Scientist: A tyrosine on one of the target's helices marks this site, along with an arginine-rich loop. The target is a PadR N-terminal domain-containing transcription regulator from Actinomycetes: MRRRPDTLLHIEVSILAAGVDLRREGATTFYGFSIAKEIREREGARRLTAHGTLYKALDRMERAGLLASCWEDPLVAARERRPRRRLYEVTSAGEQALAKAQAERPRSTPRPAEGLAGL

The starting minibinder has 79 residues: MPEWKKLLKKFKKKNPKWFKRYYRLEKKEGISISFAEELLDGYFDELKKKGSPSKEAIDKAYENFAKSFKETIKELEKQ

The predicted pose of the binder on its target:
């Protein structure tokens, strides 16, 4: 499927919406595994068994300025005895892109997103 | 040495051809994330949050990690 330059893919909308929700819940950043979990919780039981589409989307969205990222402080990861995480946050541009995408959808009856299935 | 590093080291030793494919993808795609570490962390972090896990739960988390790692490689190779 060909992508128009100003149109978000379903996975991209899902990431932005989940990221905004996590921020409202007090989590200013997320990482790949946590956003996949949040998307699953928002959009039903279907979970990706492979994260390739997700990792490509995160990389693409950062390059487009919809997300910003940095490496977690290594001291935090060491204290928690786990690997460092790549931390993402939704930018102002990402919020604007999400709002635009949501405004373009008819909203008489919300429907579970088919974006994960359409990838 | 942290336990997650020991576990990943053992997994690499058992799956050398998969890790050769993994490193090739990392170089080709320019992906800044080490998804081997992220998937391992993700599956075991969920386990830790539930308290003292049984051996069965640990084995299941490892199996799920291994499956997800291999499927991620396959997906990325398809473009």
């Amino acid at each position: 499927m060909r992508r128009r330059p100003d149109t978000l893919l379903h996975i991209e909308v899902s990431i932005l919406a989940a990221g905004v929700d996590l921020r409202r819940e007090g989590a200013t950043t997320f990482y790949g595994f946590s956003i996949a979990k949040e998307i699953r919780e928002r959009e039903g039981a279907r979970r990706l068994t492979a994260h390739g589409t997700l990792y490509k989307a995160l990389d693409r969205m950062e390059r487009a300025g919809l997300l910003a990222s940095c490496w977690e402080d290594p001291l935090v990861a060491a204290r928690e005895r786990r690997p460092r995480r790549r931390l993402y946050e939704v930018t102002s541009a990402g919020e604007q892109a999400l709002a635009k995408a949501q405004a373009e959808r008819p909203r008489s009856t919300p429907r579970p997103a088919e974006g994960l299935a359409g990838l | 040495m942290p336990e997650w590093k020991k576990l990943l080291k053992k997994f690499k030793k058992k799956n050398p051809k998969w890790f050769k494919r993994y490193y090739r993808l990392e170089k080709k795609e320019g992906i800044s994330i080490s998804f081997a570490e992220e998937l391992l962390d993700g599956y075991f972090d969920e386990l830790k949050k539930k308290g003292s896990p049984s051996k069965e739960a640990i084995d299941k988390a490892y199996e799920n990690f291994a499956k997800s790692f291999k499927e991620t490689i396959k997906e990325l190779e398809k473009q």

Colleague: Every structure and binding verdict here comes from computation rather than experiment.

Scientist: Does the design with E38D and D41S bind less well than the start?

Colleague: No, it is predicted to bind better and becomes the incumbent, the design that later replacements build on. Both positions lie in binder helix 3. The shorter D38 keeps hydrogen bonds to target Y55 and the G32 backbone, adding one to the F33 backbone. S41 trades a salt bridge with target R85 for a hydrogen bond. Short polar groups may fit better here, though neither replacement can take sole credit.

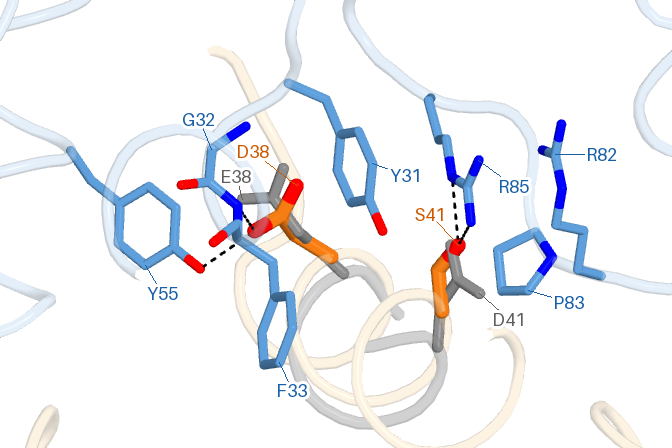
E38D and D41S, old side chains gray and new orange, with target residues including G32, F33, Y55 and R85 in blue. Each close-up shows one of several predicted models, with close polar atoms joined by dashes; the description keeps to bonds found in a majority of the models.

Scientist: What verdict would you give L7A with T72I?

Colleague: Unfavourable; predicted binding goes down. Position 7, in helix 1, has no lasting target contact either way. In helix 4, I72 adds target H51 and G52 to threonine's contact with Y55, but binder E29 and S32 lose polar bonds to target K56 and D59, which may outweigh that.

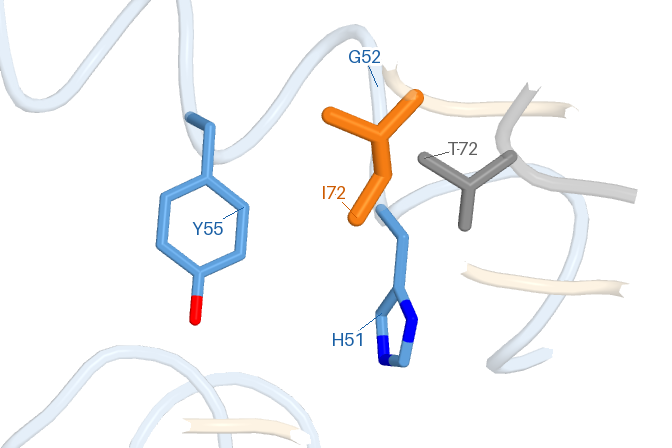
T72I beside target H51, G52 and Y55.

Scientist: Would you keep L8Y with S68D, or drop it?

Colleague: Keep it; modelled binding improves, making this the incumbent. Position 8 stays off the target, while D68 in helix 4 reaches target H51, which serine does not. Binder S41 and E75 also gain hydrogen bonds to the target backbone at P83 and H51. These contacts may explain the gain, although Y8 could contribute indirectly.

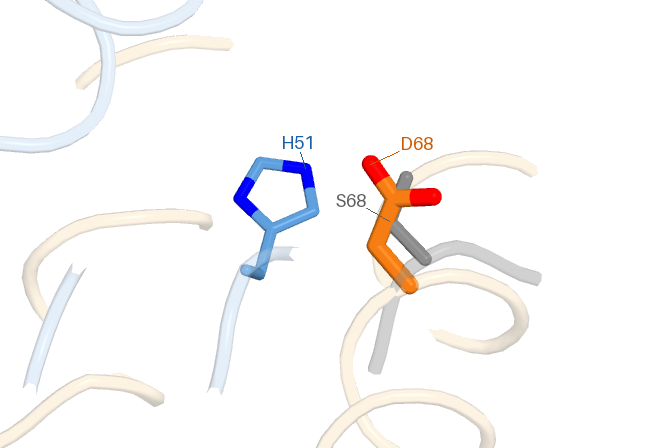
S68D beside target H51.

Scientist: Gain, loss or no change from T72V with L76F?

Colleague: A predicted loss. V72 extends its contact from target H51 to G52 and Y55, while F76, also in helix 4, trades G52 for Y55. Binder I33 loses that tyrosine, so the new packing may displace existing contacts.

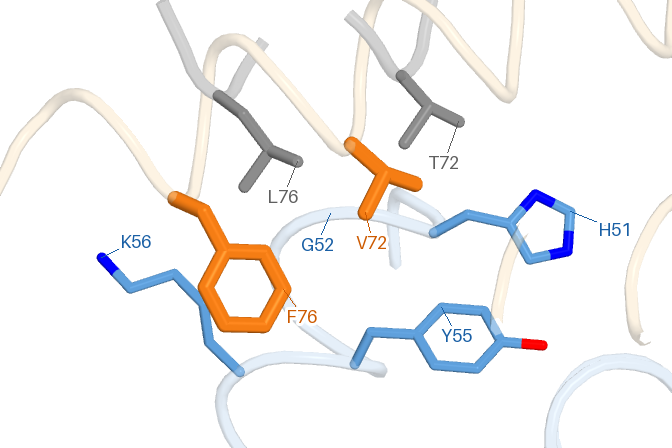
T72V and L76F with target H51, G52, Y55 and K56.

Scientist: Does M1E with L76F bind less well than the incumbent?

Colleague: Yes, less well in the prediction. Neither residue at the binder's N-terminus holds the target. F76 keeps leucine's contacts with target G52 and K56 and adds Y55, but binder E75 loses its bond to the target T53 backbone. The larger ring may disturb its neighbour.

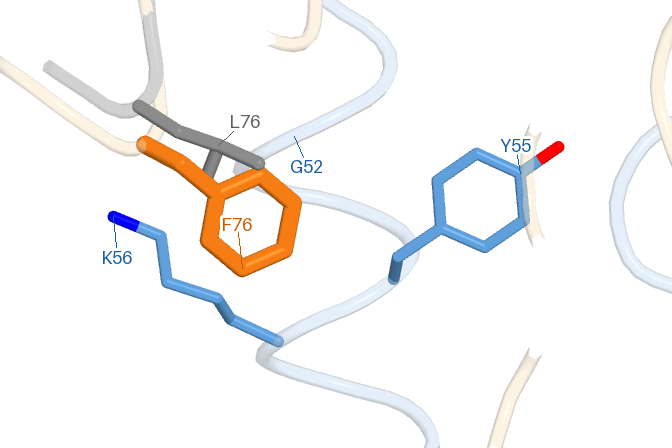
L76F beside target G52, Y55 and K56.

Scientist: Your verdict on L39Y with E75L?

Colleague: Strongly unfavourable; computed binding falls a long way. Y39 in helix 3 rests against target H51, as leucine does. E75 hydrogen-bonds to the target backbone at H51, G52 and T53, and to the T53 side chain, whereas L75 merely lies against G52. A hydrocarbon cannot accept those bonds, which probably explains much of the drop.

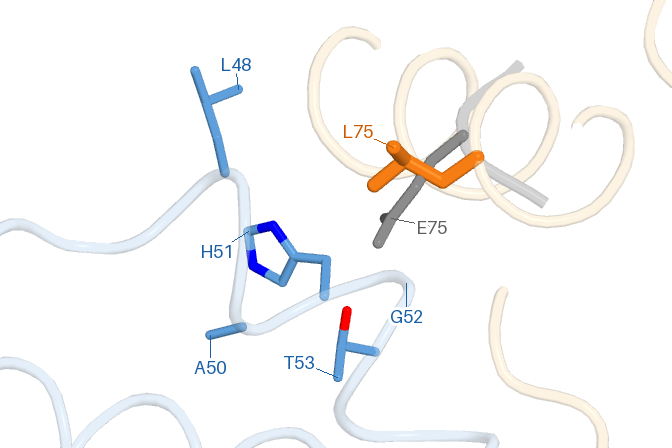
E75L with target A50, H51, G52 and T53.

Scientist: Keep or drop Y22F with S41D?

Colleague: Drop it; predicted binding suffers. Position 22, in helix 2, stays out of the interface. D41 restores the salt bridge with target R85 but gives up serine's hydrogen bonds, including one to the target P83 backbone. A hydroxyl can donate to a backbone carbonyl and a carboxylate cannot, which may matter more than charge.

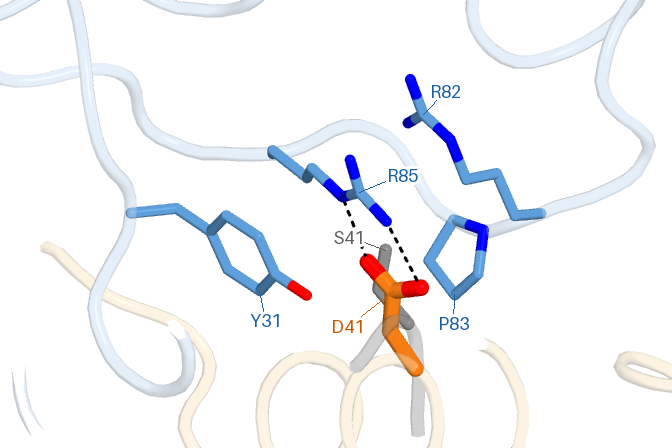
S41D near target P83 and R85.

Scientist: Gain or loss from G42F with Y43V?

Colleague: A modelled loss. In helix 3, F42 settles against target F33, which glycine only grazes, but V43 gives up tyrosine's contact with that ring. Moving the aromatic group one position apparently makes a poor substitute.

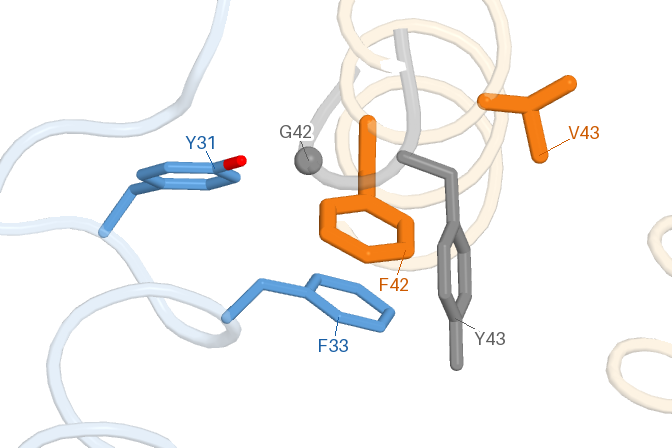
G42F and Y43V beside target Y31 and F33.

Scientist: Does W4E with T72L bind less well?

Colleague: Yes, far less well, by prediction. W4 in helix 1 spans target R81, R82 and P83, while E4 reaches only R82. This loop may prefer a broad ring to an opposite charge. However, L72 adds target G52 and Y55 contacts much as valine does in another losing design, so either replacement could be responsible.

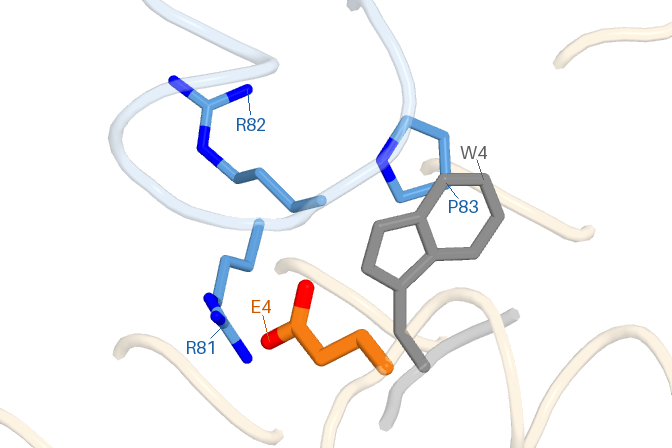
W4E against target R81, R82 and P83.

Scientist: How would you judge I33K with D38E?

Colleague: Unfavourable; expected binding declines. I33, in a binder loop, lies against target Y55 and R86, and lysine holds neither. E38 still bonds to target Y55 but loses the G32 and F33 backbone. Its extra methylene may misplace the carboxylate, consistent with the earlier gain involving E38D.

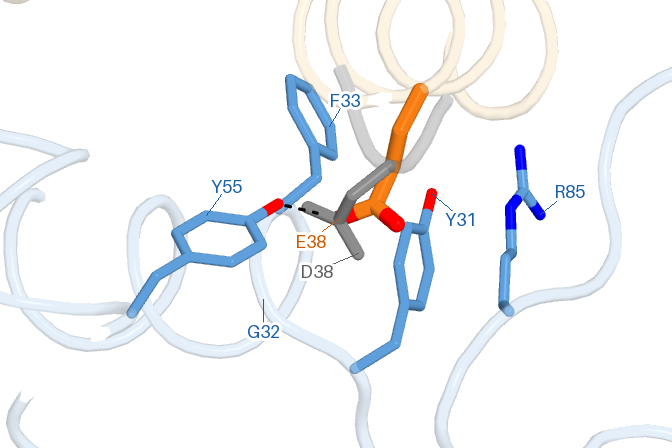
D38E among target Y31, G32, F33 and Y55.

Scientist: Would you keep F35E with S41D?

Colleague: Drop it; predicted binding suffers badly. In the incumbent, F35 of helix 3 meets target Y55, and S41 bonds to target P83 and R85. This design cannot be placed reliably, so its contacts are unknown. Putting a charge where a hydrophobic ring sits is a plausible cost.

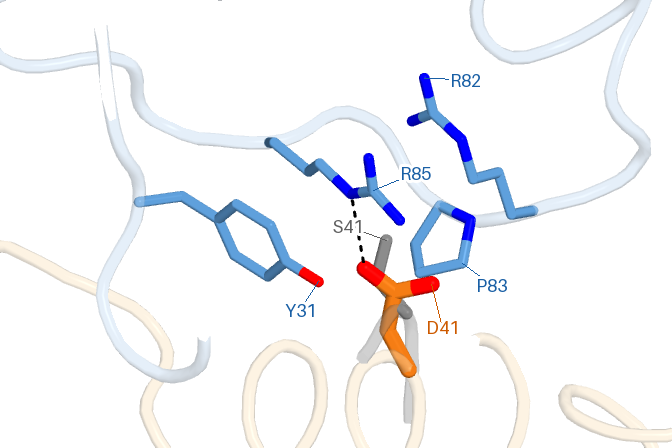
S41D with target Y31, R82, P83 and R85.

Scientist: Gain, loss or no change from D45Q with E75L?

Colleague: A large computed loss. Neutral Q45 in helix 3 forfeits aspartate's salt bridge with target R85, and L75 again loses the hydrogen bonds to target H51, G52 and T53. Both E75L designs fall steeply, which implicates that replacement without isolating it.

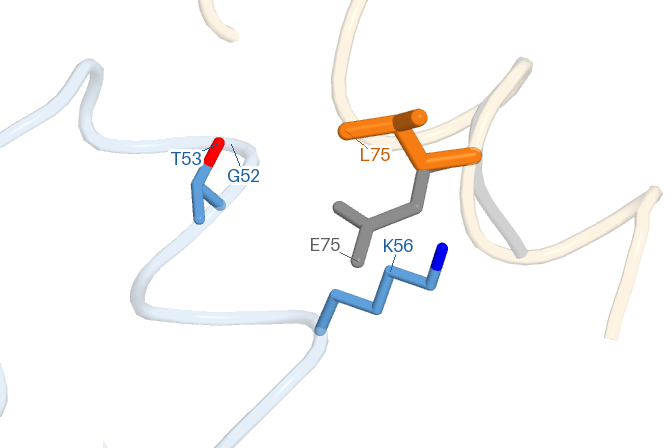
E75L near target G52, T53 and K56, with the old binder laid onto the new pose.

Scientist: Does G42D with K48E bind less well than the incumbent?

Colleague: Yes, it is predicted to be much weaker. G42 just brushes target Y31 and F33, while K48, further along helix 3, bonds to the target E80 backbone. No dependable arrangement emerges after the replacements, so contacts cannot settle the cause. Aspartate may be unwelcome beside those rings.

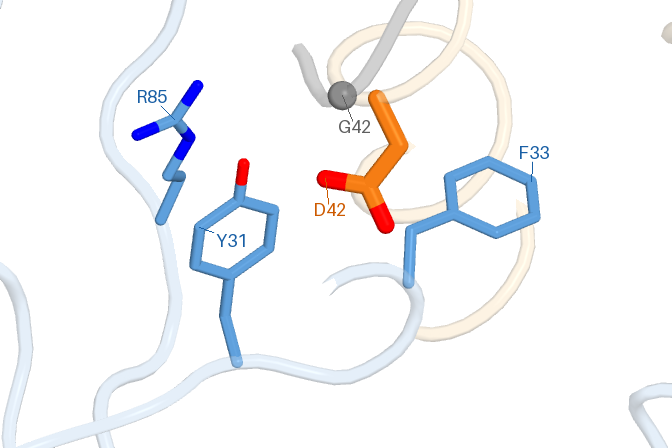
G42D near target Y31, F33 and R85.

Scientist: What is the verdict on I33V with T72N?

Colleague: Very unfavourable; modelled binding drops sharply. V33 retains target Y55 and R86. N72 replaces threonine's packing against target H51 with a bond to its backbone, while binder E75 loses its bonds to the target H51 and G52 backbone. Asparagine may compete with that glutamate.

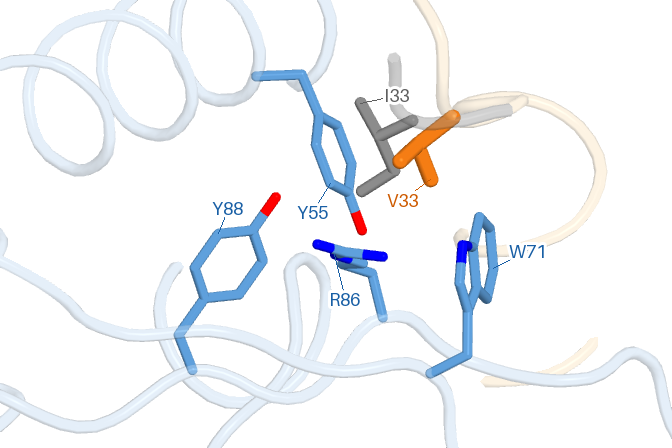
I33V among target Y55, W71, R86 and Y88.

Scientist: Keep or drop F35E with K48E?

Colleague: Drop it; expected binding suffers greatly. E35 still touches target Y55, but a carboxylate is probably a poorer partner than a phenyl ring. E48 loses lysine's bond to the target E80 backbone and forms no salt bridge with nearby target R82, despite its opposite charge.

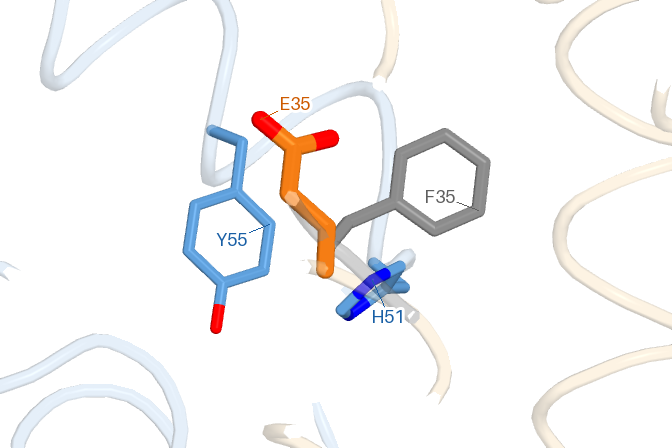
F35E beside target H51 and Y55.

Scientist: Gain or loss from E37M with L39R?

Colleague: A loss, as computed. M37 in helix 3 keeps the contact with target P83. R39 adds a hydrogen bond to target H51 and reaches F33 and Y55. Meanwhile, binder S32 and I33 lose their target partners, so the local gains may come at that loop's expense.

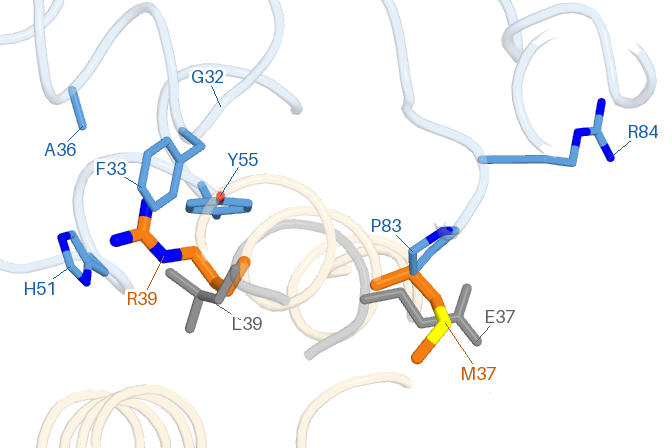
L39R and E37M with target F33, H51, Y55 and P83.

Scientist: Does L76W with Q79N bind less well?

Colleague: Yes, far less well in the model. W76 bonds to the target G52 backbone but loses leucine's contact with K56. At the binder's C-terminus, Q79 hydrogen-bonds to target T53 and K56, whereas N79 scarcely reaches K56. One side chain may be too bulky and the other too short.

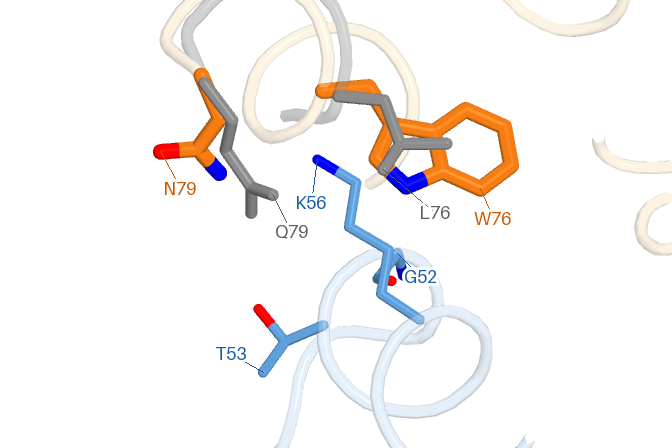
L76W and Q79N beside target G52, T53 and K56.

Scientist: Your verdict on Y43A with D68E?

Colleague: Unfavourable; predicted binding goes far down. A43 loses most of tyrosine's contact with target F33. E68 keeps aspartate's charge but only skims target H51. Both contacts loosen, suggesting that shape matters at one or both positions.

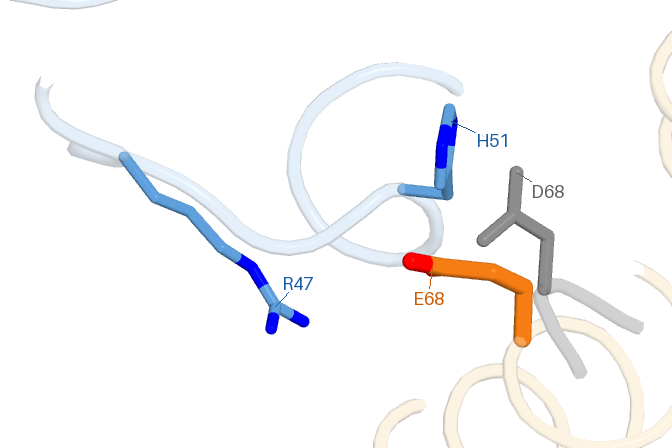
D68E near target R47 and H51.

Scientist: Would you keep M1Q with S41L?

Colleague: Drop it; modelled binding suffers severely. Q1 gains only a glancing contact with target R81. L41 leans on target R82 and abandons serine's bonds to P83 and R85. As with aspartate, losing the small hydroxyl is a likely cost.

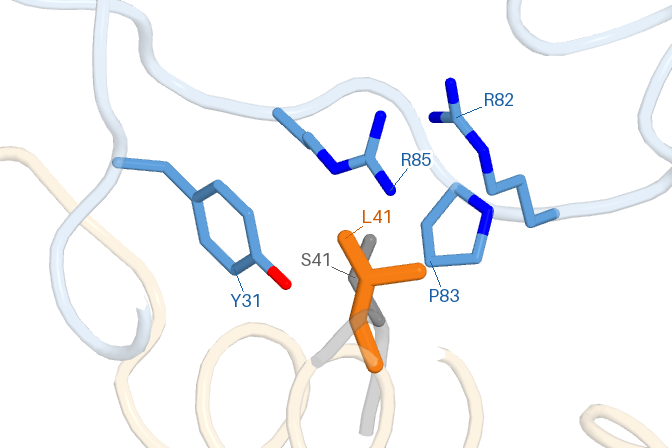
S41L beside target R82, P83 and R85.

Scientist: Which design is best overall?

Colleague: The one carrying L8Y, E38D, D41S and S68D, predicted to bind far better than the start, with a confidently modelled interface: MPEWKKLYKKFKKKNPKWFKRYYRLEKKEGISISFAEDLLSGYFDELKKKGSPSKEAIDKAYENFAKDFKETIKELEKQ

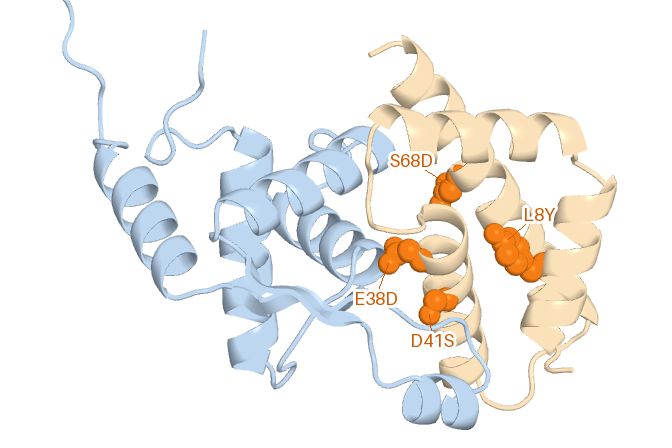
The final complex, target pale blue and binder pale orange, with side chains that differ from the start as orange spheres.

Scientist: What does this target want from a binder?

Colleague: The replacements come in pairs, so individual preferences are inferences. The predictions favour polar groups that reach the target's backbone: a short carboxylate at binder 38 for target G32 and F33, serine at 41 for target P83, and glutamate at 75 for target H51 through T53.

Around these, they favour hydrophobic packing: binder W4 on the target's arginine-rich loop, I33 and F35 on target Y55, and Y43 on target F33. Binder D45, D68 and Q79 appear to add support at target R85, H51 and K56, respectively.

They favour keeping binder L39, G42, T72 and L76, and avoiding acids at 4, 35 and 48, aromatic rings at 76, and leucine at 41 or 75. Above all, they favour preserving the existing hydrogen bonds, including binder S32 to target D59, over adding packing that disrupts them.